# Computed mutations in a three-helix minibinder against a fibronectin type-III domain

The target was the fibronectin type-III domain-containing protein from Euteleostomi, possibly represented here by a single domain.

Target sequence: MVIKNRDDNELPGPPSKPQVTDVTKNSVSLSWQPGLAGATPISSFVIEAFSQSVSNSWQTVADHVKTTQYTVKGLRPNTIYLFMVRAVNTQGLSDPSPMSEPVRTQGTWISLHGTVE

Starting binder sequence: SQRRRDYELQEEFMRIMQRVKSPREVREAYERFLRERGGELSPSAREQIRTMYRFFLMMKEEEERAAQ

Predicted complex (target, then binder):
């Protein structure tokens, strides 16, 4: 019997869609659940962000994350981001999670005439 | 497979969204994509495409306001 894993269950399954739990002008806090484990336990997570005003590609904004919640810092204010998370085990990276909802970091100025809409 | 087709369609939509110039073009491209390709999408891929749509709509609306 061939033991080779053609279905590639060696890698973890993707995490759940990250939920945005807090937003400031320079940070976004995310929470997610791990997916299925692969051949070895999940050891950490990688967080990727996308904003076309910053780059035309997904950028790694955190790695070696040992928890299922994390605050991504160093973001630009008043900027719209999407986030994805991947799980890591000794065999590599999962497929990405579903994308977060789009989220806008807060601006440097708050208008004196109205609320954010 | 359905998963491969879903990934291919999501990438196709991303390429379309990176070329549109205005909020109206975002809406028109999204409606056209769903009309032409929607039957090929799983529910999860359709949701991912909707998320991309909302992201690019927000971005293009912001760009339009900034240019005024």
């Amino acid at each position: 019997m061939v033991i080779k894993n053609r279905d590639d269950n060696e890698l973890p399954g993707p995490p759940s869609k990250p939920q945005v739990t807090d937003v400031t002008k320079n940070s976004v806090s995310l929470s997610w659940q791990p997916g299925l484990a692969g051949a070895t336990p999940i050891s950490s997570f990688v967080i990727e962000a996308f904003s076309q005003s910053v780059s035309n590609s997904w950028q790694t904004v955190a790695d070696h994350v040992k928890t299922t919640q994390y605050t991504v810092k160093g973001l630009r204010p008043n900027t719209i981001y999407l986030f994805m998370v991947r799980a890591v085990n000794t065999q590599g990276l999962s497929d990405p999670s579903p994308m977060s909802e789009p989220v806008r970091t807060q601006g440097t100025w708050i208008s004196l005439h109205g609320t954010v809409e | 497979s359905q998963r491969r087709r879903d990934y291919e369609l999501q990438e196709e939509f991303m390429r379309i969204m990176q070329r549109v110039k205005s909020p109206r073009e975002v809406r028109e491209a999204y409606e056209r994509f769903l009309r032409e390709r929607g039957g090929e999408l799983s529910p999860s891929a359709r949701e991912q495409i909707r998320t991309m749509y909302r992201f690019f709509l927000m971005m293009k609306e912001e760009e339009e306001r900034a240019a005024q």

Structures and binding outcomes alike were computed, not measured, and any of them could be wrong.

## Phe56Met

The first candidate carried Phe56Met in the third helix of the binder, and it scored far below the parent sequence, which here was the starting design. Binder Phe56 had rested against target Phe50. Its replacement, Met56, made only a marginal contact with target Gln52. The loss of an aromatic side chain facing another aromatic one probably accounts for the drop. The parent sequence was unchanged.

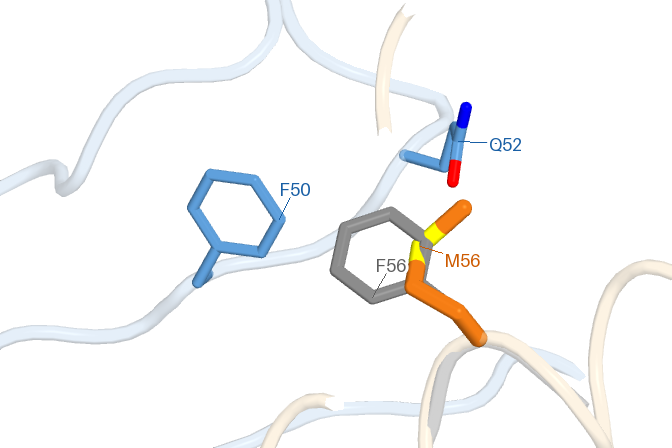
Close-up of Phe56Met, with the old side chain in gray, the new one in orange, and target residues Phe50 and Gln52 in blue. Dashes in these pictures mark polar contacts in a single prediction; the description keeps to bonds found in a majority of the models.

## Gln18Met

In the first helix, Gln18Met replaced a polar side chain with a hydrophobic one of similar length. This candidate scored above the parent sequence. Gln18 had made only slight contact with target Phe50 and Asn56, whereas Met18 packed against both. Binder Tyr7, in the same helix, also gained a contact with target Asp95. A plausible reason is that the nonpolar methionine suits the aromatic surface of Phe50 better than an amide does. Gln18Met was carried forward into the parent sequence.

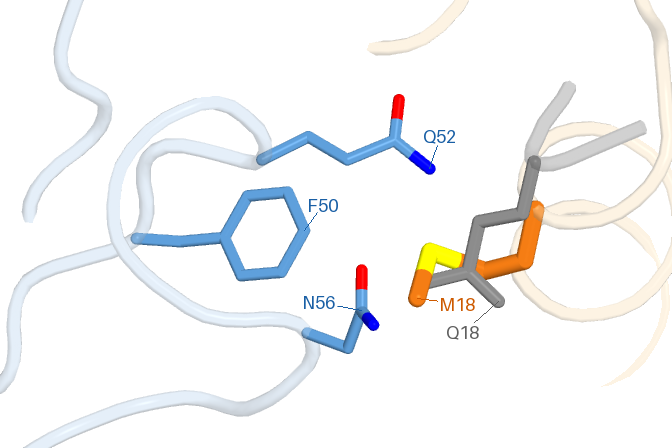
Close-up of Gln18Met, with target residues Phe50, Gln52 and Asn56.

## Met14Phe + Phe55Tyr + Met58Asn

This candidate combined one mutation in the first helix, Met14Phe, with two in the third, Phe55Tyr and Met58Asn. It scored far below the parent sequence, and the binder was modelled in a different pose. Phe14 reached target Phe50, Ile80 and Leu82, where Met14 had only grazed Trp58. Tyr55 kept contact with Ile80 and Pro102 and hydrogen-bonded to the backbone of Arg104, but it lost Phe50, Tyr81 and Leu82. Asn58 held none of the contacts that Met58 had made with Ile80 and Pro102. Placing a polar amide where methionine had met nonpolar residues may have contributed, but the three effects cannot be separated. None of the mutations was retained.

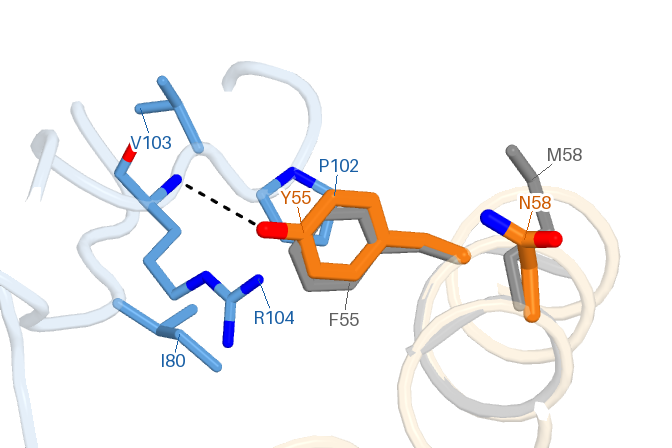
Close-up of Phe55Tyr and Met58Asn, with the old binder laid onto the new pose and target residues Ile80, Pro102, Val103 and Arg104.

## Phe56Met in the presence of Met18

Phe56Met was examined again, this time in a parent sequence that already contained Met18. The candidate scored below that parent, by a plain margin. As before, the contact between binder Phe56 and target Phe50 was replaced by a faint one between Met56 and Gln52. Tyr7 gained a contact with target Pro96. The same inference applies: at this position methionine did not replace the aromatic contact, even though Met18 reached Phe50 from the first helix. Phe56 was kept.

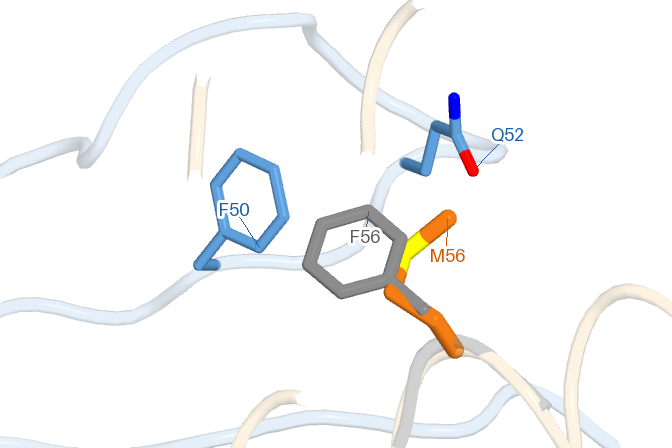
Close-up of Phe56Met in the Met18 background, with target residues Phe50 and Gln52.

## Glu47Ile

Glu47Ile exchanged an acidic residue near the start of the third helix for a hydrophobic one. The candidate scored level with the parent sequence. Neither Glu47 nor Ile47 held a lasting contact with the target, so the side chain had little to lose or gain there, which is consistent with the flat result. The parent sequence retained Glu47.

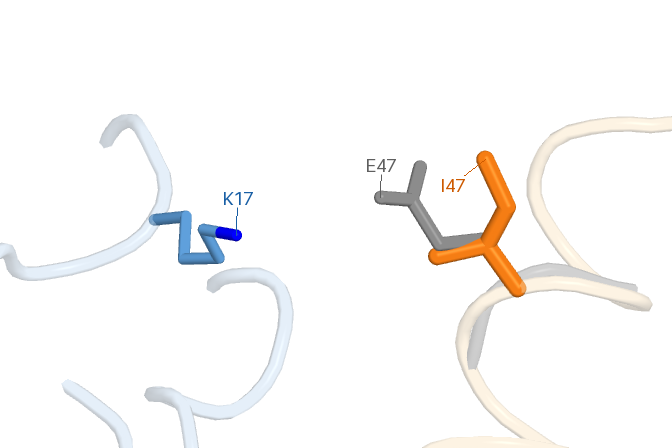
Close-up of Glu47Ile, with target residue Lys17.

## Glu62Asp

Glu62Asp, in the third helix, shortened an acidic side chain while preserving its charge. It scored above the parent sequence. Both Glu62 and Asp62 formed a salt bridge with target Arg104, so the listed contacts do not explain the gain. The only other recorded change, binder Glu47 coming close to the like-charged target Glu101, would not be expected to help. Glu62Asp joined Gln18Met in the parent sequence.

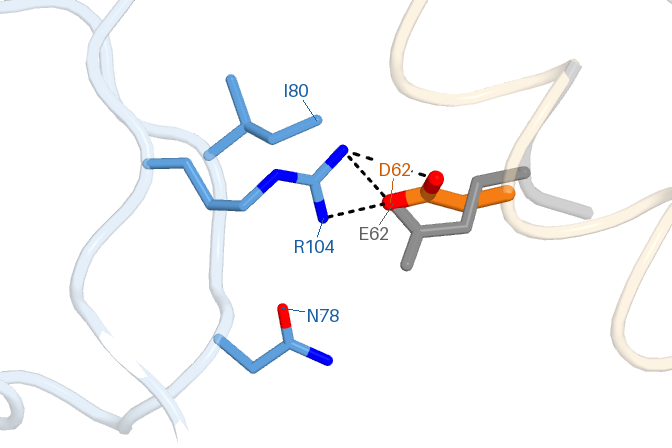
Close-up of Glu62Asp, with target residues Asn78, Ile80 and Arg104.

## Gln10Ile + Thr51Ile + Phe55Ala

Three mutations were combined in this candidate: Gln10Ile in the first helix, and Thr51Ile and Phe55Ala in the third. It scored above the parent sequence. Position 10 made no lasting contact before or after the change. Thr51 had touched target Met99 and Pro102, while Ile51 lay against Glu101. Ala55 kept Leu82 and Pro102 but gave up Phe50, Ile80 and Tyr81. Elsewhere, binder Met14 and Met59 both gained contact with Phe50, and Met59 lost Ser53. One possibility is that the smaller Ala55 left room for these methionines at Phe50, although no candidate isolated the contribution of any single mutation. All three were carried forward.

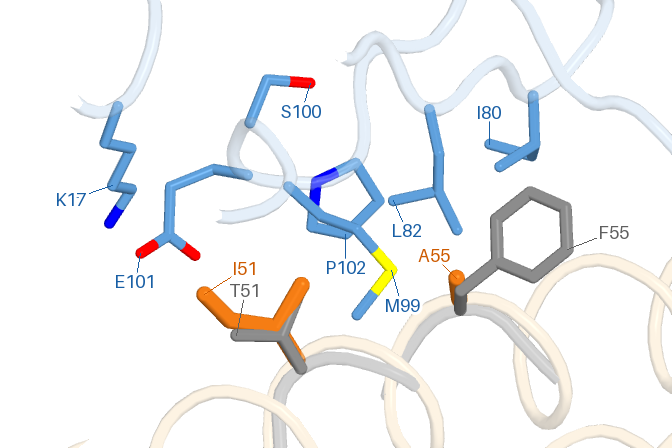
Close-up of Phe55Ala and Thr51Ile, with target residues Lys17, Ile80, Leu82, Met99, Ser100, Glu101 and Pro102.

## Asp62Trp

Asp62Trp put a large aromatic side chain in place of the short acidic one. The candidate scored far below the parent sequence, and the modelled pose shifted. Trp62 packed against target Ile80 and Pro102, but the salt bridge to Arg104 was gone. Met14 and Met18 lost Phe50, and Tyr7 lost Asp95. Met14 touched Asn56 instead, and Ile51 moved to Trp58, with a backbone hydrogen bond. The loss of charge pairing and the added bulk are both likely contributors. Asp62 was kept.

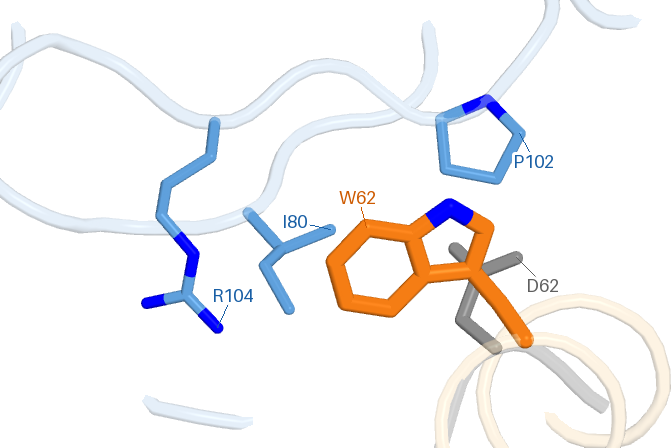
Close-up of Asp62Trp, with the old binder laid onto the new pose and target residues Ile80, Pro102 and Arg104.

## Gln48Met + Phe56Leu + Asp62Ser

All three of these mutations lay in the third helix, and together they scored far below the parent sequence. In the parent, the Gln48 side chain touched target Pro98 and Met99 and hydrogen-bonded to the backbone of Met99, Phe56 met Phe50, and Asp62 paired with Arg104. The prediction did not settle on a reliable pose for the new candidate, so its contacts cannot be read. Weakening a hydrogen bond, an aromatic contact and a salt bridge together could account for this, but the result cannot be assigned to any one position. The parent sequence stood.

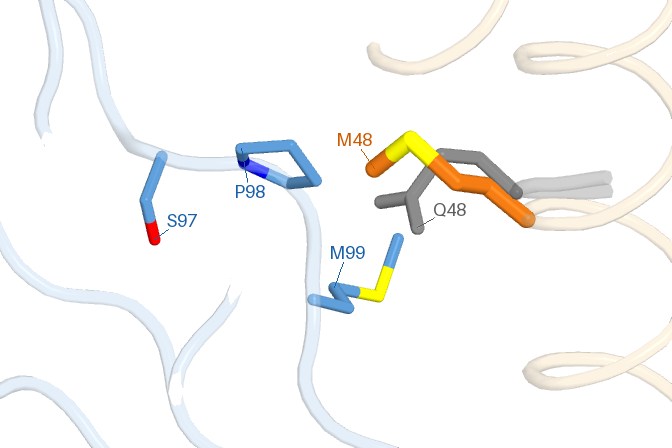
Close-up of Gln48Met, with target residues Ser97, Pro98 and Met99.

## Tyr7Met

Tyr7Met, in the first helix, removed an aromatic ring and its hydroxyl group. The candidate scored level with the parent sequence. Tyr7 had touched target Asp95 and Pro96 and hydrogen-bonded to the backbone of Pro96, while Met7 kept only the contact with Asp95. The lost contacts therefore seem to have contributed little to the predicted binding. Tyr7 remained in the parent sequence.

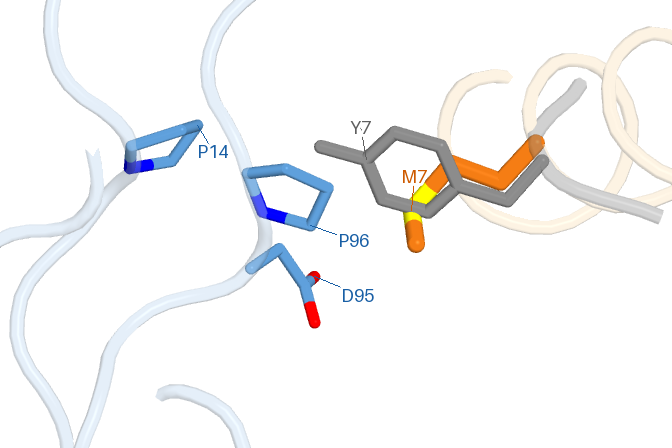
Close-up of Tyr7Met, with target residues Pro14, Asp95 and Pro96.

## Met59Gly

Met59Gly removed an entire side chain from the third helix, and the candidate scored level with the parent sequence. Met59 had contacted target Phe50, Ser51, Gln52 and Ile80, while Gly59 was left with a slight touch on Gln52. Binder Met58 also lost Pro102, and Lys60 lost its hydrogen bond to Gln52. In return, Ile51 gained Met99 and Pro102, and Phe56 gained Gln52. These new contacts may have offset the losses. The mutation was not adopted.

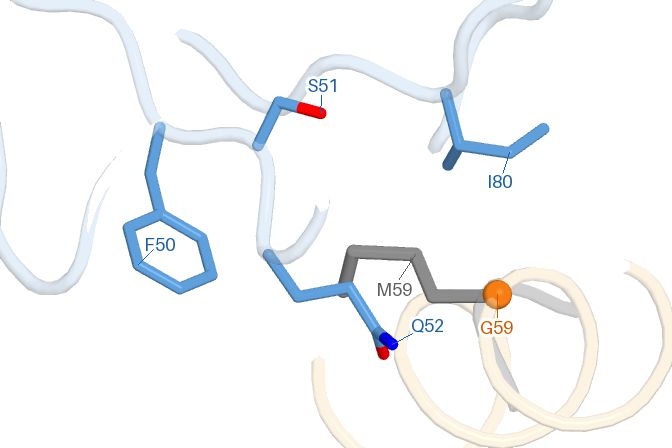
Close-up of Met59Gly, with target residues Phe50, Ser51, Gln52 and Ile80.

## Met14Lys

Met14Lys introduced a positive charge in the first helix, and the candidate scored below the parent sequence. Met14 had packed against target Phe50 and Trp58, whereas Lys14 made only weak contact with Trp58. Tyr7 also lost Asp95, and Met59 lost Phe50. A charged side chain is probably a poor substitute for a nonpolar one beside these aromatic residues. Met14 was kept.

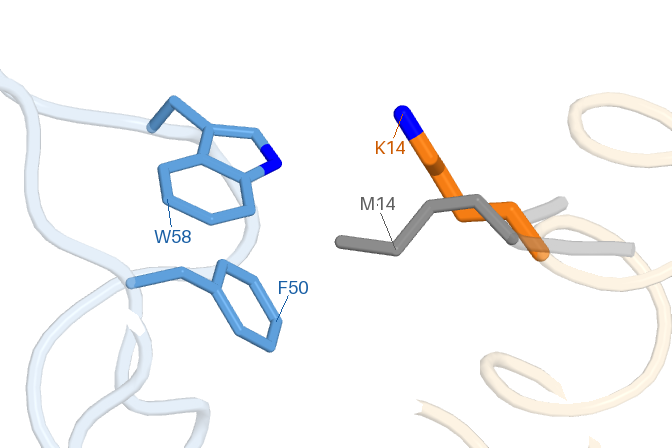
Close-up of Met14Lys, with target residues Phe50 and Trp58.

## Arg4Lys

Arg4Lys kept the positive charge near the start of the first helix but changed the group that carried it. The candidate scored level with the parent sequence. Arg4 had formed a salt bridge with target Asp95, and Lys4 formed no lasting contact. Binder Arg3 also paired with Asp95 in the parent, which may have made the second pairing dispensable. Arg4 stayed in place.

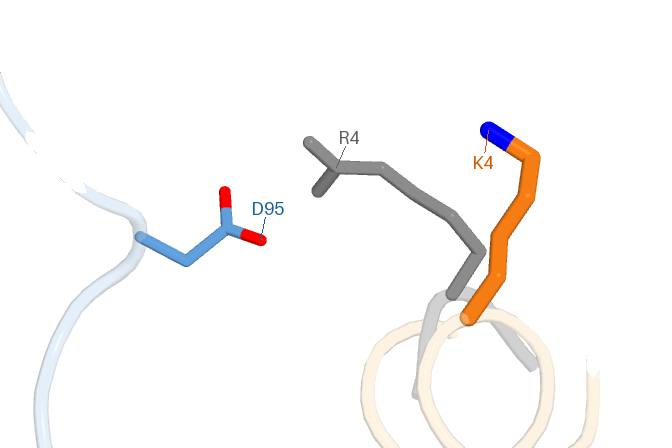
Close-up of Arg4Lys, with target residue Asp95.

## Arg3Val + Ile51Val + Lys60Gln

This candidate joined Arg3Val in the first helix to Ile51Val and Lys60Gln in the third. It scored level with the parent sequence. Val3 lost the packing against target Pro14 and the salt bridge with Asp95 that Arg3 had provided. Val51 stayed against Glu101, and Gln60 preserved the hydrogen bond to Gln52. Met18 gained a backbone hydrogen bond to Asn56, and Phe56 gained Gln52. Such gains might have balanced the loss at position 3, though the combination leaves this open. The parent sequence was unchanged.

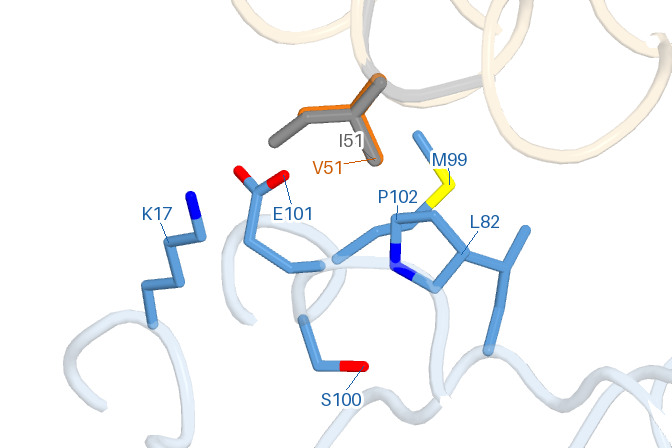
Close-up of Ile51Val, with target residues Lys17, Leu82, Met99, Ser100, Glu101 and Pro102.

## Met14Phe + Met52Lys + Arg54Lys

Met14Phe, in the first helix, was combined with Met52Lys and Arg54Lys in the third. The candidate scored far below the parent sequence. Phe14 kept target Phe50 but lost Trp58. Lys52 still lay against Met99, and Lys54 preserved both the salt bridge with Glu101 and the contact with Pro102. The contacts thus changed far less than the score, and they do not explain its size. None of the three mutations was carried forward.

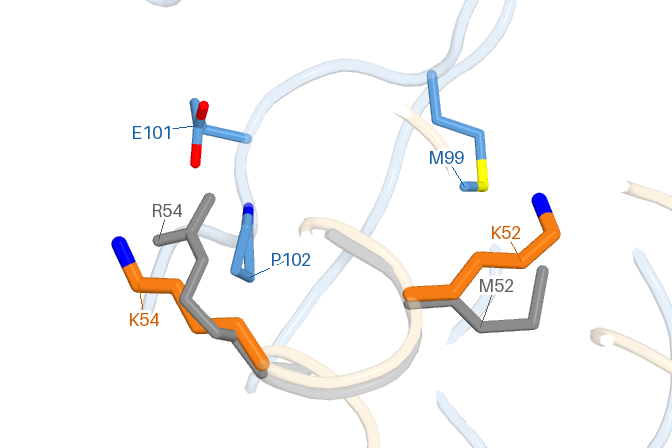
Close-up of Arg54Lys and Met52Lys, with target residues Met99, Glu101 and Pro102.

## Met14Ile

Met14Ile exchanged one hydrophobic residue for another, with a branched and shorter side chain. The candidate scored below the parent sequence. Ile14 held neither of the contacts that Met14 had made with target Phe50 and Trp58. The shorter reach of isoleucine is a likely reason, since its hydrophobic character was not enough to preserve them. Met14 was retained.

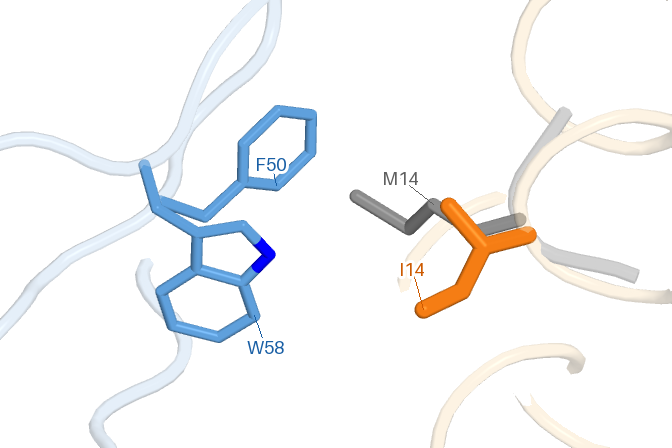
Close-up of Met14Ile, with target residues Phe50 and Trp58.

## Lys60Glu

Lys60Glu reversed the charge at position 60 in the third helix, and the candidate scored level with the parent sequence. Lys60 and Glu60 each formed a hydrogen bond with target Gln52, and Phe56 gained a contact with the same residue. Because Gln52 is polar but uncharged, it could plausibly accommodate either sign of charge. Lys60 remained.

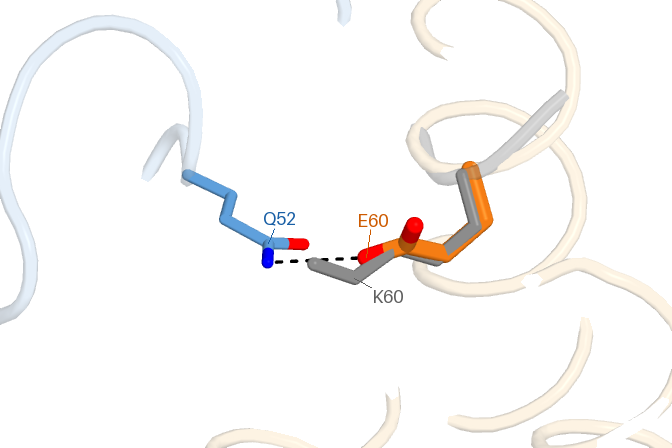
Close-up of Lys60Glu, with target residue Gln52.

## The best candidate

The highest-scoring sequence was the one that combined Gln18Met, Glu62Asp, Gln10Ile, Thr51Ile and Phe55Ala. It scored far above the starting design, and its predicted interface was confident.

Best binder sequence: SQRRRDYELIEEFMRIMMRVKSPREVREAYERFLRERGGELSPSAREQIRIMYRAFLMMKEDEERAAQ

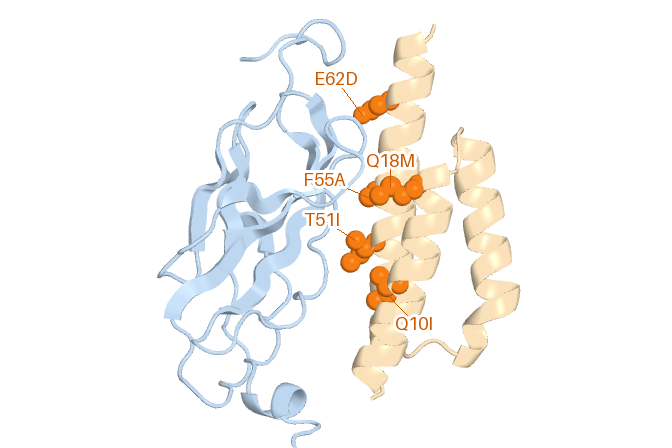
The whole complex, with the target in pale blue, the binder in pale orange, and the side chains that differ from the starting design as orange spheres.

## What this target wants from a binder

The predictions favored a nonpolar surface around target Phe50, built from particular side chains at particular positions. Position 56 called for an aromatic residue: phenylalanine outscored methionine in both direct comparisons. Position 14 favored methionine over lysine and isoleucine. Phenylalanine there appeared only in low-scoring combinations, so its own effect remains unknown. At position 18, methionine was favored over glutamine.

Near target Arg104, position 62 called for a short acidic side chain. Aspartate scored above glutamate, and tryptophan fell far below aspartate. Serine was seen only in a failed combination. Gln48, Met52, Arg54 and Met58 also made contacts worth preserving with the 98–102 stretch or Ile80, but their replacements were never tested alone. Small Ala55 and hydrophobic Ile51 belonged to a favorable combination, without proof that either was responsible.

Other positions were more tolerant in the predictions. Single changes at 4, 7, 47, 59 and 60 left the score about level, even where a contact disappeared. The predictions therefore favor keeping Phe56, Met14, Met18 and Asp62 while varying the tolerant positions. They advise against placing charge at position 14 or bulk at position 62, and against judging a mutation by its number of contacts alone.